# A nanobody against a cupin domain protein from Actinomycetota

The starting design is a 126-residue nanobody directed at a cupin domain-containing protein from Actinomycetota. The structures and binding effects described here all come from computation, not from laboratory measurement.

Target sequence: MNVDDVIEMLGLEPLPQEGGMWTQTWRDERSSAIYFVMRPGDFSALHRLPGPELWHHYAGAAVEMLLLAPDGTVSRPVLGDDLARGQRPMVAVPAGVWMAATTTGDWSLTGATLAPAYQDDDLDMGDPDELTEAYPEAAADIARFTRGPA

Starting nanobody: QVQLQESGGGLVQAGGSLRLSCAASGNTLSIDTMGWYRQAPGKERELVASIGWGGKANYADSVKGRFTISRDNAKNTVYLQMNSLKPEDTAVYYCAAARPGAARFGPGSAERYAYWGQGTQVTVSS

The predicted pose of the binder on its target:
């Protein structure tokens, strides 16, 4: 199965300005869920939410993540199915942790689950200057996972 | 696809009230923020009010205290209660809806909204 078939079968639509493909599959007061497909050049830009976001690997290449915790900790978990190499098929991002992600290959199919449900008013997009000051060891990755000036 | 249908427009005397409704149908899981824009003859389309899926409302300065936006997520419907209407409120009112994740656009930017209704005329006579 190629990525074009995945996009068509799941009814995915472009994510504006970034090129990834997505759709929301569930929403009520308690939770929401999406499908998200990334191809080379796509990424989830650095952002945080007031609740946890659970990332799920469903198919395709592994996904590299960047996590910037409030205590200053930087981690780079890999979302994927190769357990022997330390990949995990689910990565939970706690409330208040900055997160970013991109595919490591030709394409990745992921999901994300939020509890409570996603709403745009909760989204906090990362500012590269502020994040670089707070997480200087991650400066190169921060530049990679932020969009140009707002 | 999402379709938006406005209703509730009409002719009203200055100082009067109207309530606009906008019902969304189709793939309503692809809707977060909904709002109302208006366009008077010869003017640019402008934001009147918006409301997030969780109920947070924003208003243009020109309507604060007179207009109230609300939504009923079970009915996929947004409402605009317009009180103390003035002749300068005369315009075509458009319902608009944003996909989740559109917060990267500014809150008043028309680019934020992926779906638009056909509009309903509001005319306020002096």
């Amino acid at each position: 199965m190629n990525v074009d078939d995945v996009i068509e079968m799941l009814g995915l639509e472009p994510l504006p300005q970034e090129g990834g493909m997505w759709t929301q599959t569930w929403r009520d007061e308690r939770s929401s869920a999406i499908y998200f497909v990334m191809r080379p050049g796509d990424f989830s830009a650095l952002h945080r939410l007031p609740g946890p976001e659970l990332w799920h690997h469903y198919a395709g290449a592994a996904v590299e993540m960047l996590l910037l915790a409030p205590d200053g900790t930087v981690s780079r978990p890999v979302l994927g199915d190769d357990l022997a190499r330390g990949q995990r098929p689910m990565v939970a991002v706690p409330a208040g942790v900055w997160m970013a992600a991109t595919t490591t290959g030709d394409w990745s199919l992921t999901g994300a689950t939020l509890a409570p449900a996603y709403q745009d008013d909760d989204l906090d997009m990362g500012d590269p200057d502020e994040l670089t000051e707070a997480y200087p060891e991650a400066a190169a990755d921060i530049a990679r996972f932020t969009r140009g000036p707002a | 696809q999402v379709q938006l249908q406005e209703s509730g427009g009409g002719l009203v005397q200055a100082g009067g009230s109207l309530r606009l409704s906008c019902a969304a149908s189709g793939n309503t899981l692809s809707i977060d923020t909904m709002g109302w824009y208006r366009q008077a003859p010869g003017k640019e389309r402008e934001l009147v009010a918006s409301i997030g899926w969780g109920g947070k409302a924003n208003y243009a300065d020109s309507v604060k205290g007179r207009f109230t936006i609300s939504r009923d997520n079970a009915k996929n419907t947004v409402y605009l209660q317009m009180n103390s209407l003035k002749p300068e409120d005369t315009a075509v009112y458009y319902c608009a809806a944003a996909r989740p994740g559109a917060a990267r656009f500014g809150p008043g930017s028309a680019e934020r909204y992926a779906y638009w209704g056909q509009g309903t005329q509001v005319t306020v006579s002096s």

Residues are numbered sequentially along each chain, not by an antibody scheme. The binder's CDR1 lies along target Q24 to R27 and reaches D120, while CDR2 touches R27, D28, Q119 and D121. CDR3 stretches from target E13, P16, Q17 and W22 across to Y118, D120 and M125.

## The loops around target R27 and D120

The first mutant combines L to G at position 29, K to I at position 56 and A to L at position 103. In the prediction, this seems to hurt badly. Binder L29 starts against target Q24, T25 and R27, K56 against D121 and A103 against D120. The mutant has no reliable pose, and no single substitution can be blamed.

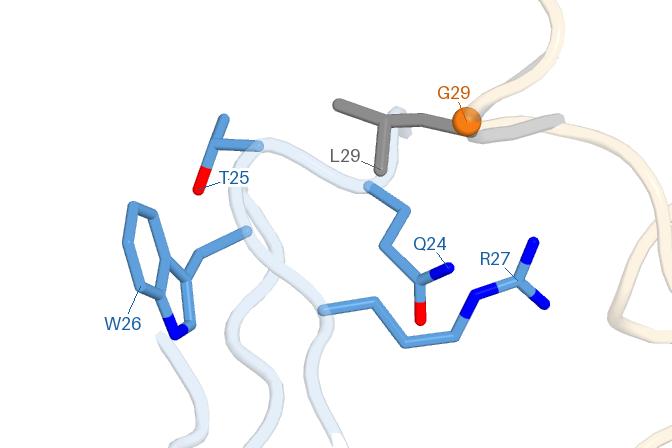
L to G at position 29, overlaid on the earlier pose by target Q24 to R27, with the old side chain gray, the new one orange and target residues blue. Here and below, any dashes link polar atoms that lie close in one sampled model; a bond that most other predictions lack is treated as absent in the text.

Predicted affinity after D to Y at position 32 stands far below that of the running best. Binder D32 hydrogen-bonds to the backbone of target D120, despite their like charges. A bulky ring may not fit there, though the mutant's placement is too uncertain to tell.

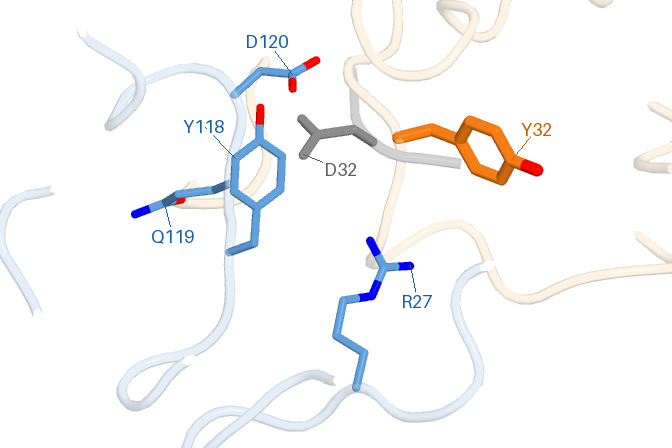
D to Y at position 32, overlaid on the earlier pose near target R27 and Y118 to D120.

The mutant with G to E at position 54, R to A at position 99 and A to N at position 103 is expected to bind less tightly than the running best. Binder G54 makes a backbone hydrogen bond to target Q119, R99 pairs with E13, and A103 touches D120. Alanine cannot keep that salt bridge, but without a dependable pose the cause stays open.

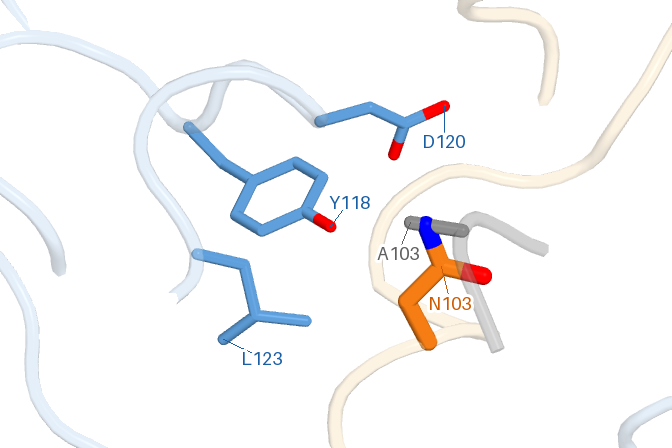
A to N at position 103, with target Y118, D120 and L123.

With A to R at position 103 alone, the modelled complex is likely looser than with the running best. Arginine might seem a natural partner for target D120, which the alanine touches, yet no trustworthy pose emerges to support such a pairing.

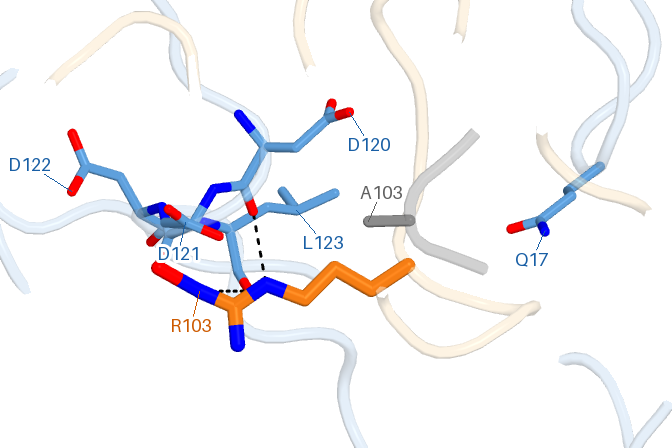
A to R at position 103, with target Q17 and D120 to L123.

Set against the running best, the mutant with R to Y at position 112 is a weaker predicted binder. The arginine only grazes target D120, and the mutant's pose is uncertain. Losing a positive charge near an acidic patch may matter, but the contacts explain little.

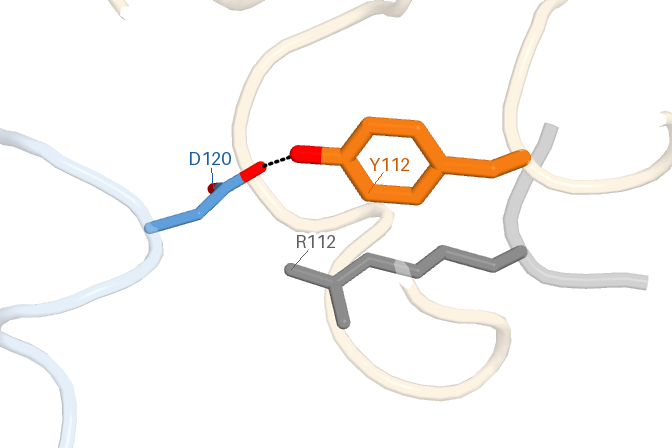
R to Y at position 112, beside target D120.

## CDR3 and CDR1 around target W22 and Y118

Computed affinity increases following P to A at position 100. The proline rests on target W22 and Y118, whereas alanine keeps Y118 and makes a backbone hydrogen bond to W22, plausibly using the amide hydrogen that proline lacks. The pose shifts: binder S30 gains hydrogen bonds to target T23 and Q24, and T33 to D120, while L29 loses its packing. This mutant becomes the running best.

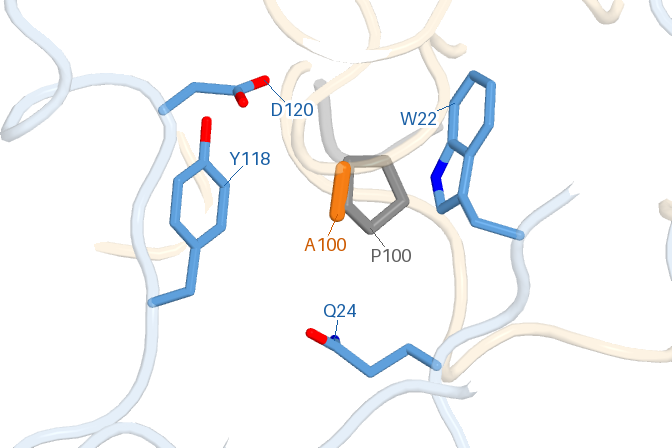
P to A at position 100, with target W22, Q24, Y118 and D120.

The substitution D to E at position 32 seems to do great harm in the model. The aspartate now packs on target Q119 and D120, still bonding to the latter's backbone. The glutamate mutant has no reliable pose. Together with the tyrosine result, this suggests that the site needs a short side chain.

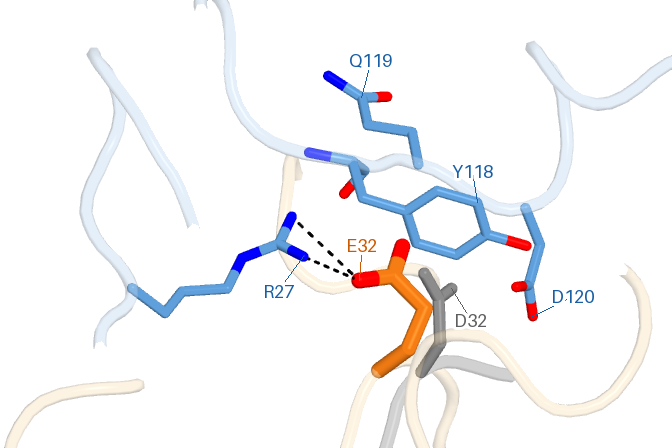
D to E at position 32, near target R27 and Y118 to D120.

After L to Y at position 29, G to A at position 52 and A to S at position 102, predicted affinity stands far below that of the running best. Binder L29 bonds to target Q24 through its backbone, while G52 and A102 only brush D121 and W22. Each replacement is larger, so crowding is possible, but the uncertain pose identifies no culprit.

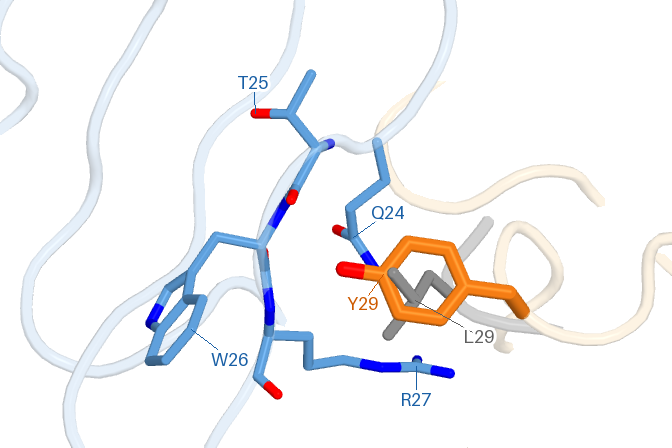
L to Y at position 29, along target Q24 to R27.

The mutant with P to W at position 107 should, by prediction, bind far less tightly than the running best. Proline only skims target E18, while tryptophan packs on L15 and P16. Binder L29 and R104 also gain packing, but S30 loses its hydrogen bonds to target T23 and Q24, and R99 its bond to W22. The ring appears to add contact at the expense of polar anchors.

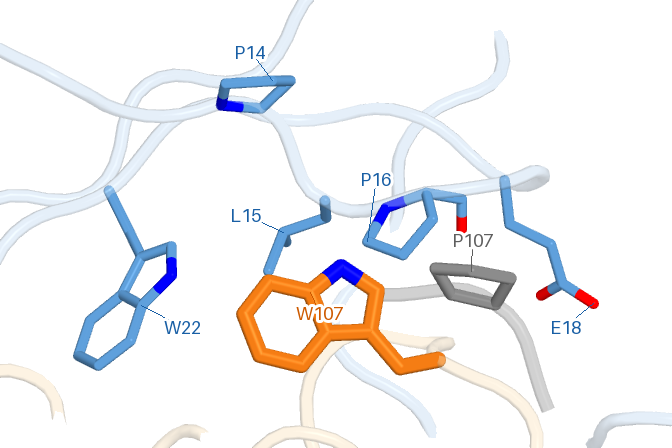
P to W at position 107, with target P14 to P16, E18 and W22.

## The CDR3 tip near target H47 and M125

With G to F at position 101, R to K at position 104 and F to M at position 105, the modelled complex is likely about as tight as with the running best. Binder F101 adds packing on target L15, W22 and Y118 as the pose shifts. K104 pairs with target E18, where arginine engages A45, H47, E53 and R147. M105 merely brushes target Q17, where phenylalanine sits among W22, I34, F36 and S44. Gains and losses may cancel, and the running best stays.

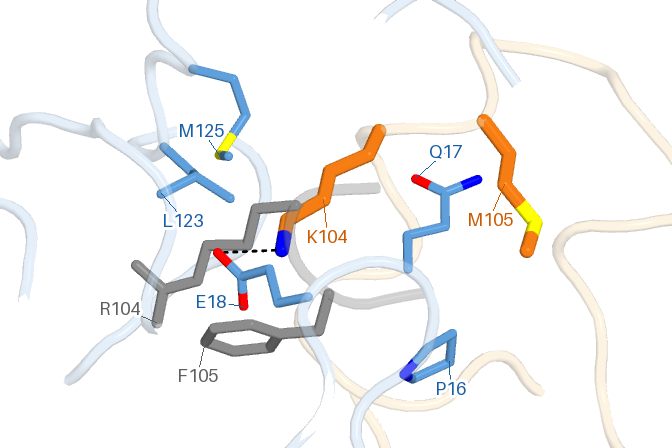
R to K at position 104 and F to M at position 105, with the old binder overlaid on the new pose near target P16 to E18, L123 and M125.

Compared with the running best, the mutant with A to M at position 103 is a stronger predicted binder and is carried forward. Methionine keeps the alanine's packing on target M125 and adds a backbone hydrogen bond to R147, while binder G106 gains a backbone bond with target F43. A flexible, nonpolar chain probably suits this neighbor. The earlier substitutions here precede the shift in pose, so they are not direct comparisons.

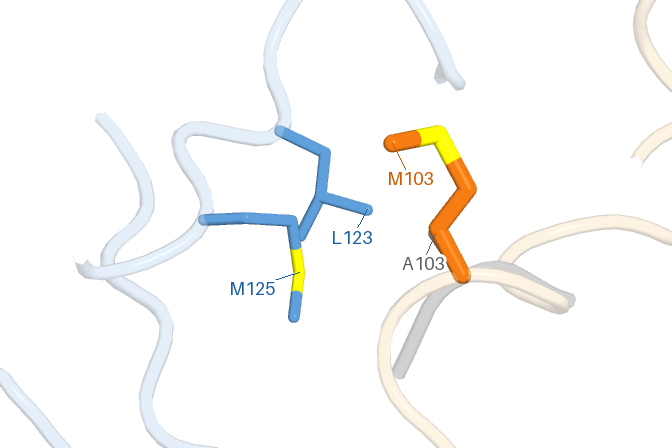
A to M at position 103, with target L123 and M125.

## The flanks of the interface, from target E13 to R27

Computed affinity decreases sharply following I to F at position 31, P to L at position 107 and Y to H at position 115. In the running best, binder I31 bonds through its backbone to target R27, P107 rests on F43, and Y115 hydrogen-bonds to E13. The mutant cannot be placed with confidence, and the effects cannot be separated.

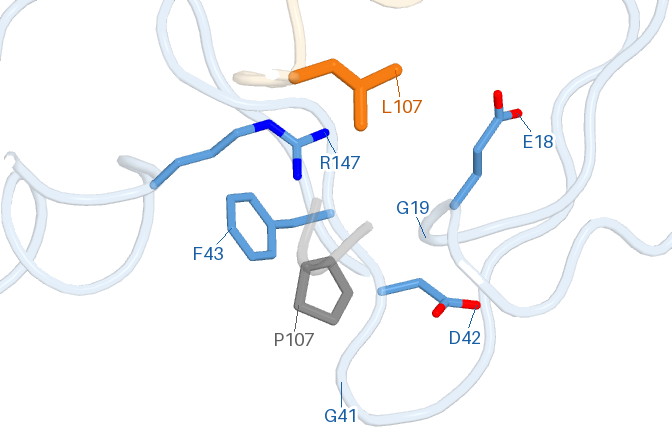
P to L at position 107, overlaid on the earlier pose near target E18, G19, G41 to F43 and R147.

The substitution A to V at position 100 seems to hurt predicted binding. Valine keeps the backbone bond to target W22 and the packing on Y118, and it also touches Q24. Despite some new contacts elsewhere, binder S30 loses its hydrogen bonds to target T23 and Q24, and T33 its backbone bond to D120. The branched side chain may be enough to nudge CDR1 out of place.

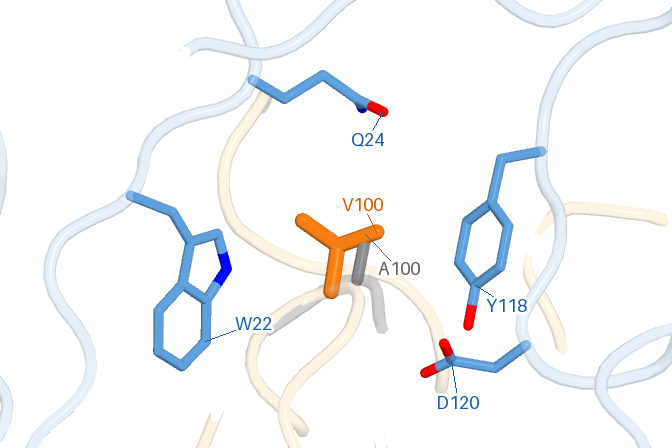
A to V at position 100, with target W22, Q24, Y118 and D120.

After W to I at position 53, R to L at position 99 and P to G at position 107, predicted affinity stands above that of the running best, and all three are kept. Binder I53 retains target R27 and adds Q119. L99 preserves the packing on target L15 and W22 without arginine's salt bridge to E18 or its bond to W22. G107 trades packing on target F43 for a backbone bond to R147. Binder N27 gains a hydrogen bond to target E13, while T28 and I31 lose theirs to R27. Smaller side chains may let the loops settle, though none earns the credit alone.

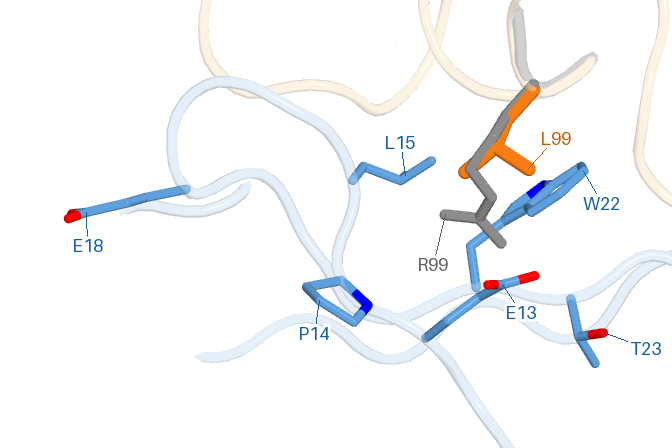
R to L at position 99, with target E13 to L15, E18, W22 and T23.

The mutant with N to K at position 27 is expected to bind less tightly than the running best. Asparagine hydrogen-bonds to target E13, but lysine reaches the backbone of G11 instead of forming a salt bridge. Binder E111 also leaves target Q17. Length may matter more than charge here.

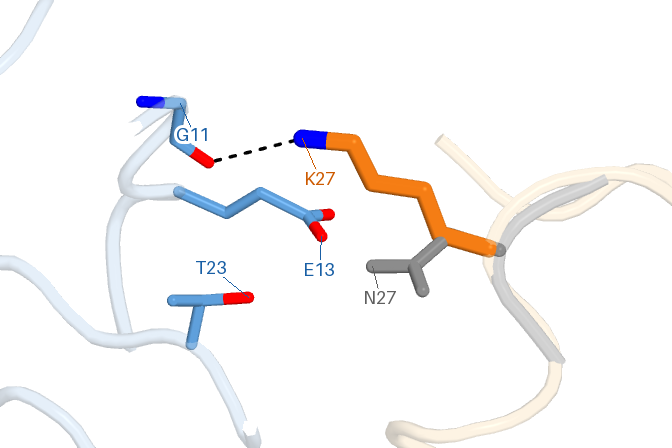
N to K at position 27, with target G11, E13 and T23.

With Y to L at position 115, the modelled complex is likely much looser than with the running best. Tyrosine hydrogen-bonds to target E13, whereas leucine has no hydroxyl and makes no lasting contact. Binder G107 also loses target R147 and E111 loses Q17, suggesting that the tyrosine helps position CDR3.

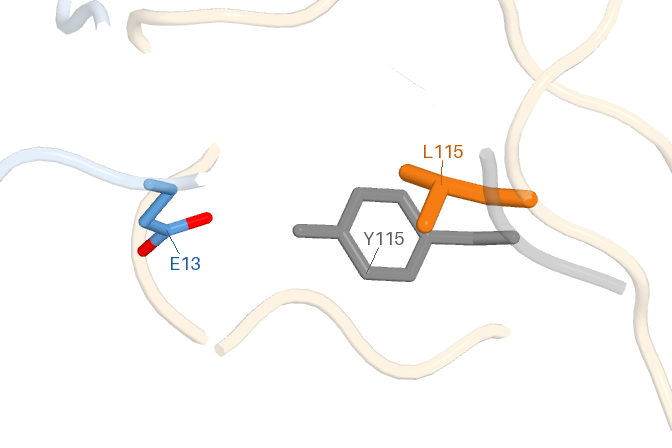
Y to L at position 115, beside target E13.

## The site around target E53

Set against the running best, the mutant with R to Y at position 104 is a much weaker predicted binder. Tyrosine keeps the contacts with target A45, H47 and Y118 and adds L123 and M125, but loses the salt bridge to E53 and the backbone bond to S44. Binder A102 and F105 also lose some packing. Positive charge probably matters here, since the earlier lysine, tolerated alongside other substitutions, also finds an acidic partner.

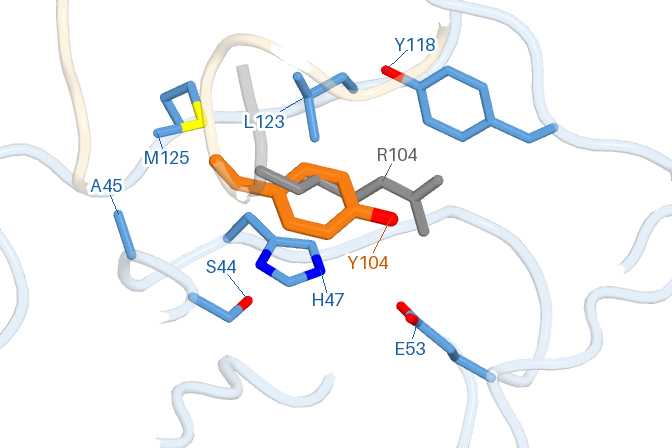
R to Y at position 104, with target S44, A45, H47, E53, Y118, L123 and M125.

## What the predictions favor

The best design carries I53, L99, A100, M103 and G107. It has a confidently modelled interface and is predicted to bind far more tightly than the start.

Final nanobody: QVQLQESGGGLVQAGGSLRLSCAASGNTLSIDTMGWYRQAPGKERELVASIGIGGKANYADSVKGRFTISRDNAKNTVYLQMNSLKPEDTAVYYCAAALAGAMRFGGGSAERYAYWGQGTQVTVSS

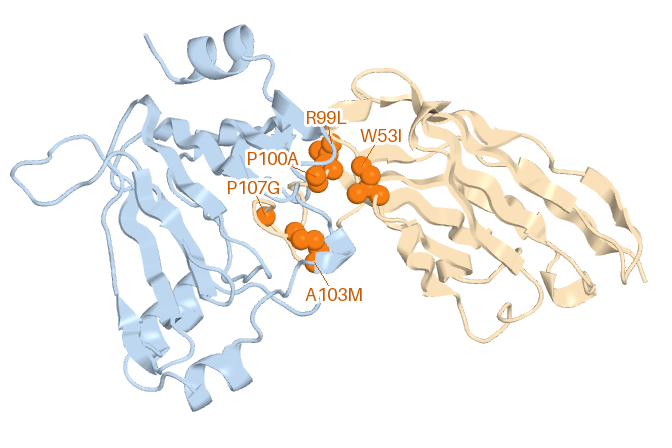
The final complex, with the target pale blue, the binder pale orange and the side chains that differ from the start as orange spheres.

The predictions favor an interface centered on CDR3. Binder position 100 suits a small residue with a free backbone amide beside target W22 and Y118. Position 103 suits methionine against target L123 and M125, and position 104 a positive side chain reaching E53. Binder F105 sits among target W22, I34, F36 and W55, and L99 covers L15 and W22, although neither position is tested alone.

At the edges, the models prefer precise polar contacts: binder N27 and Y115 with target E13, the short D32 with the backbone of D120, and R112 with the charge of D120. They disfavor longer side chains at binder positions 27 and 32, proline or valine at 100, bulk at 107, and extra packing that costs an existing hydrogen bond or salt bridge.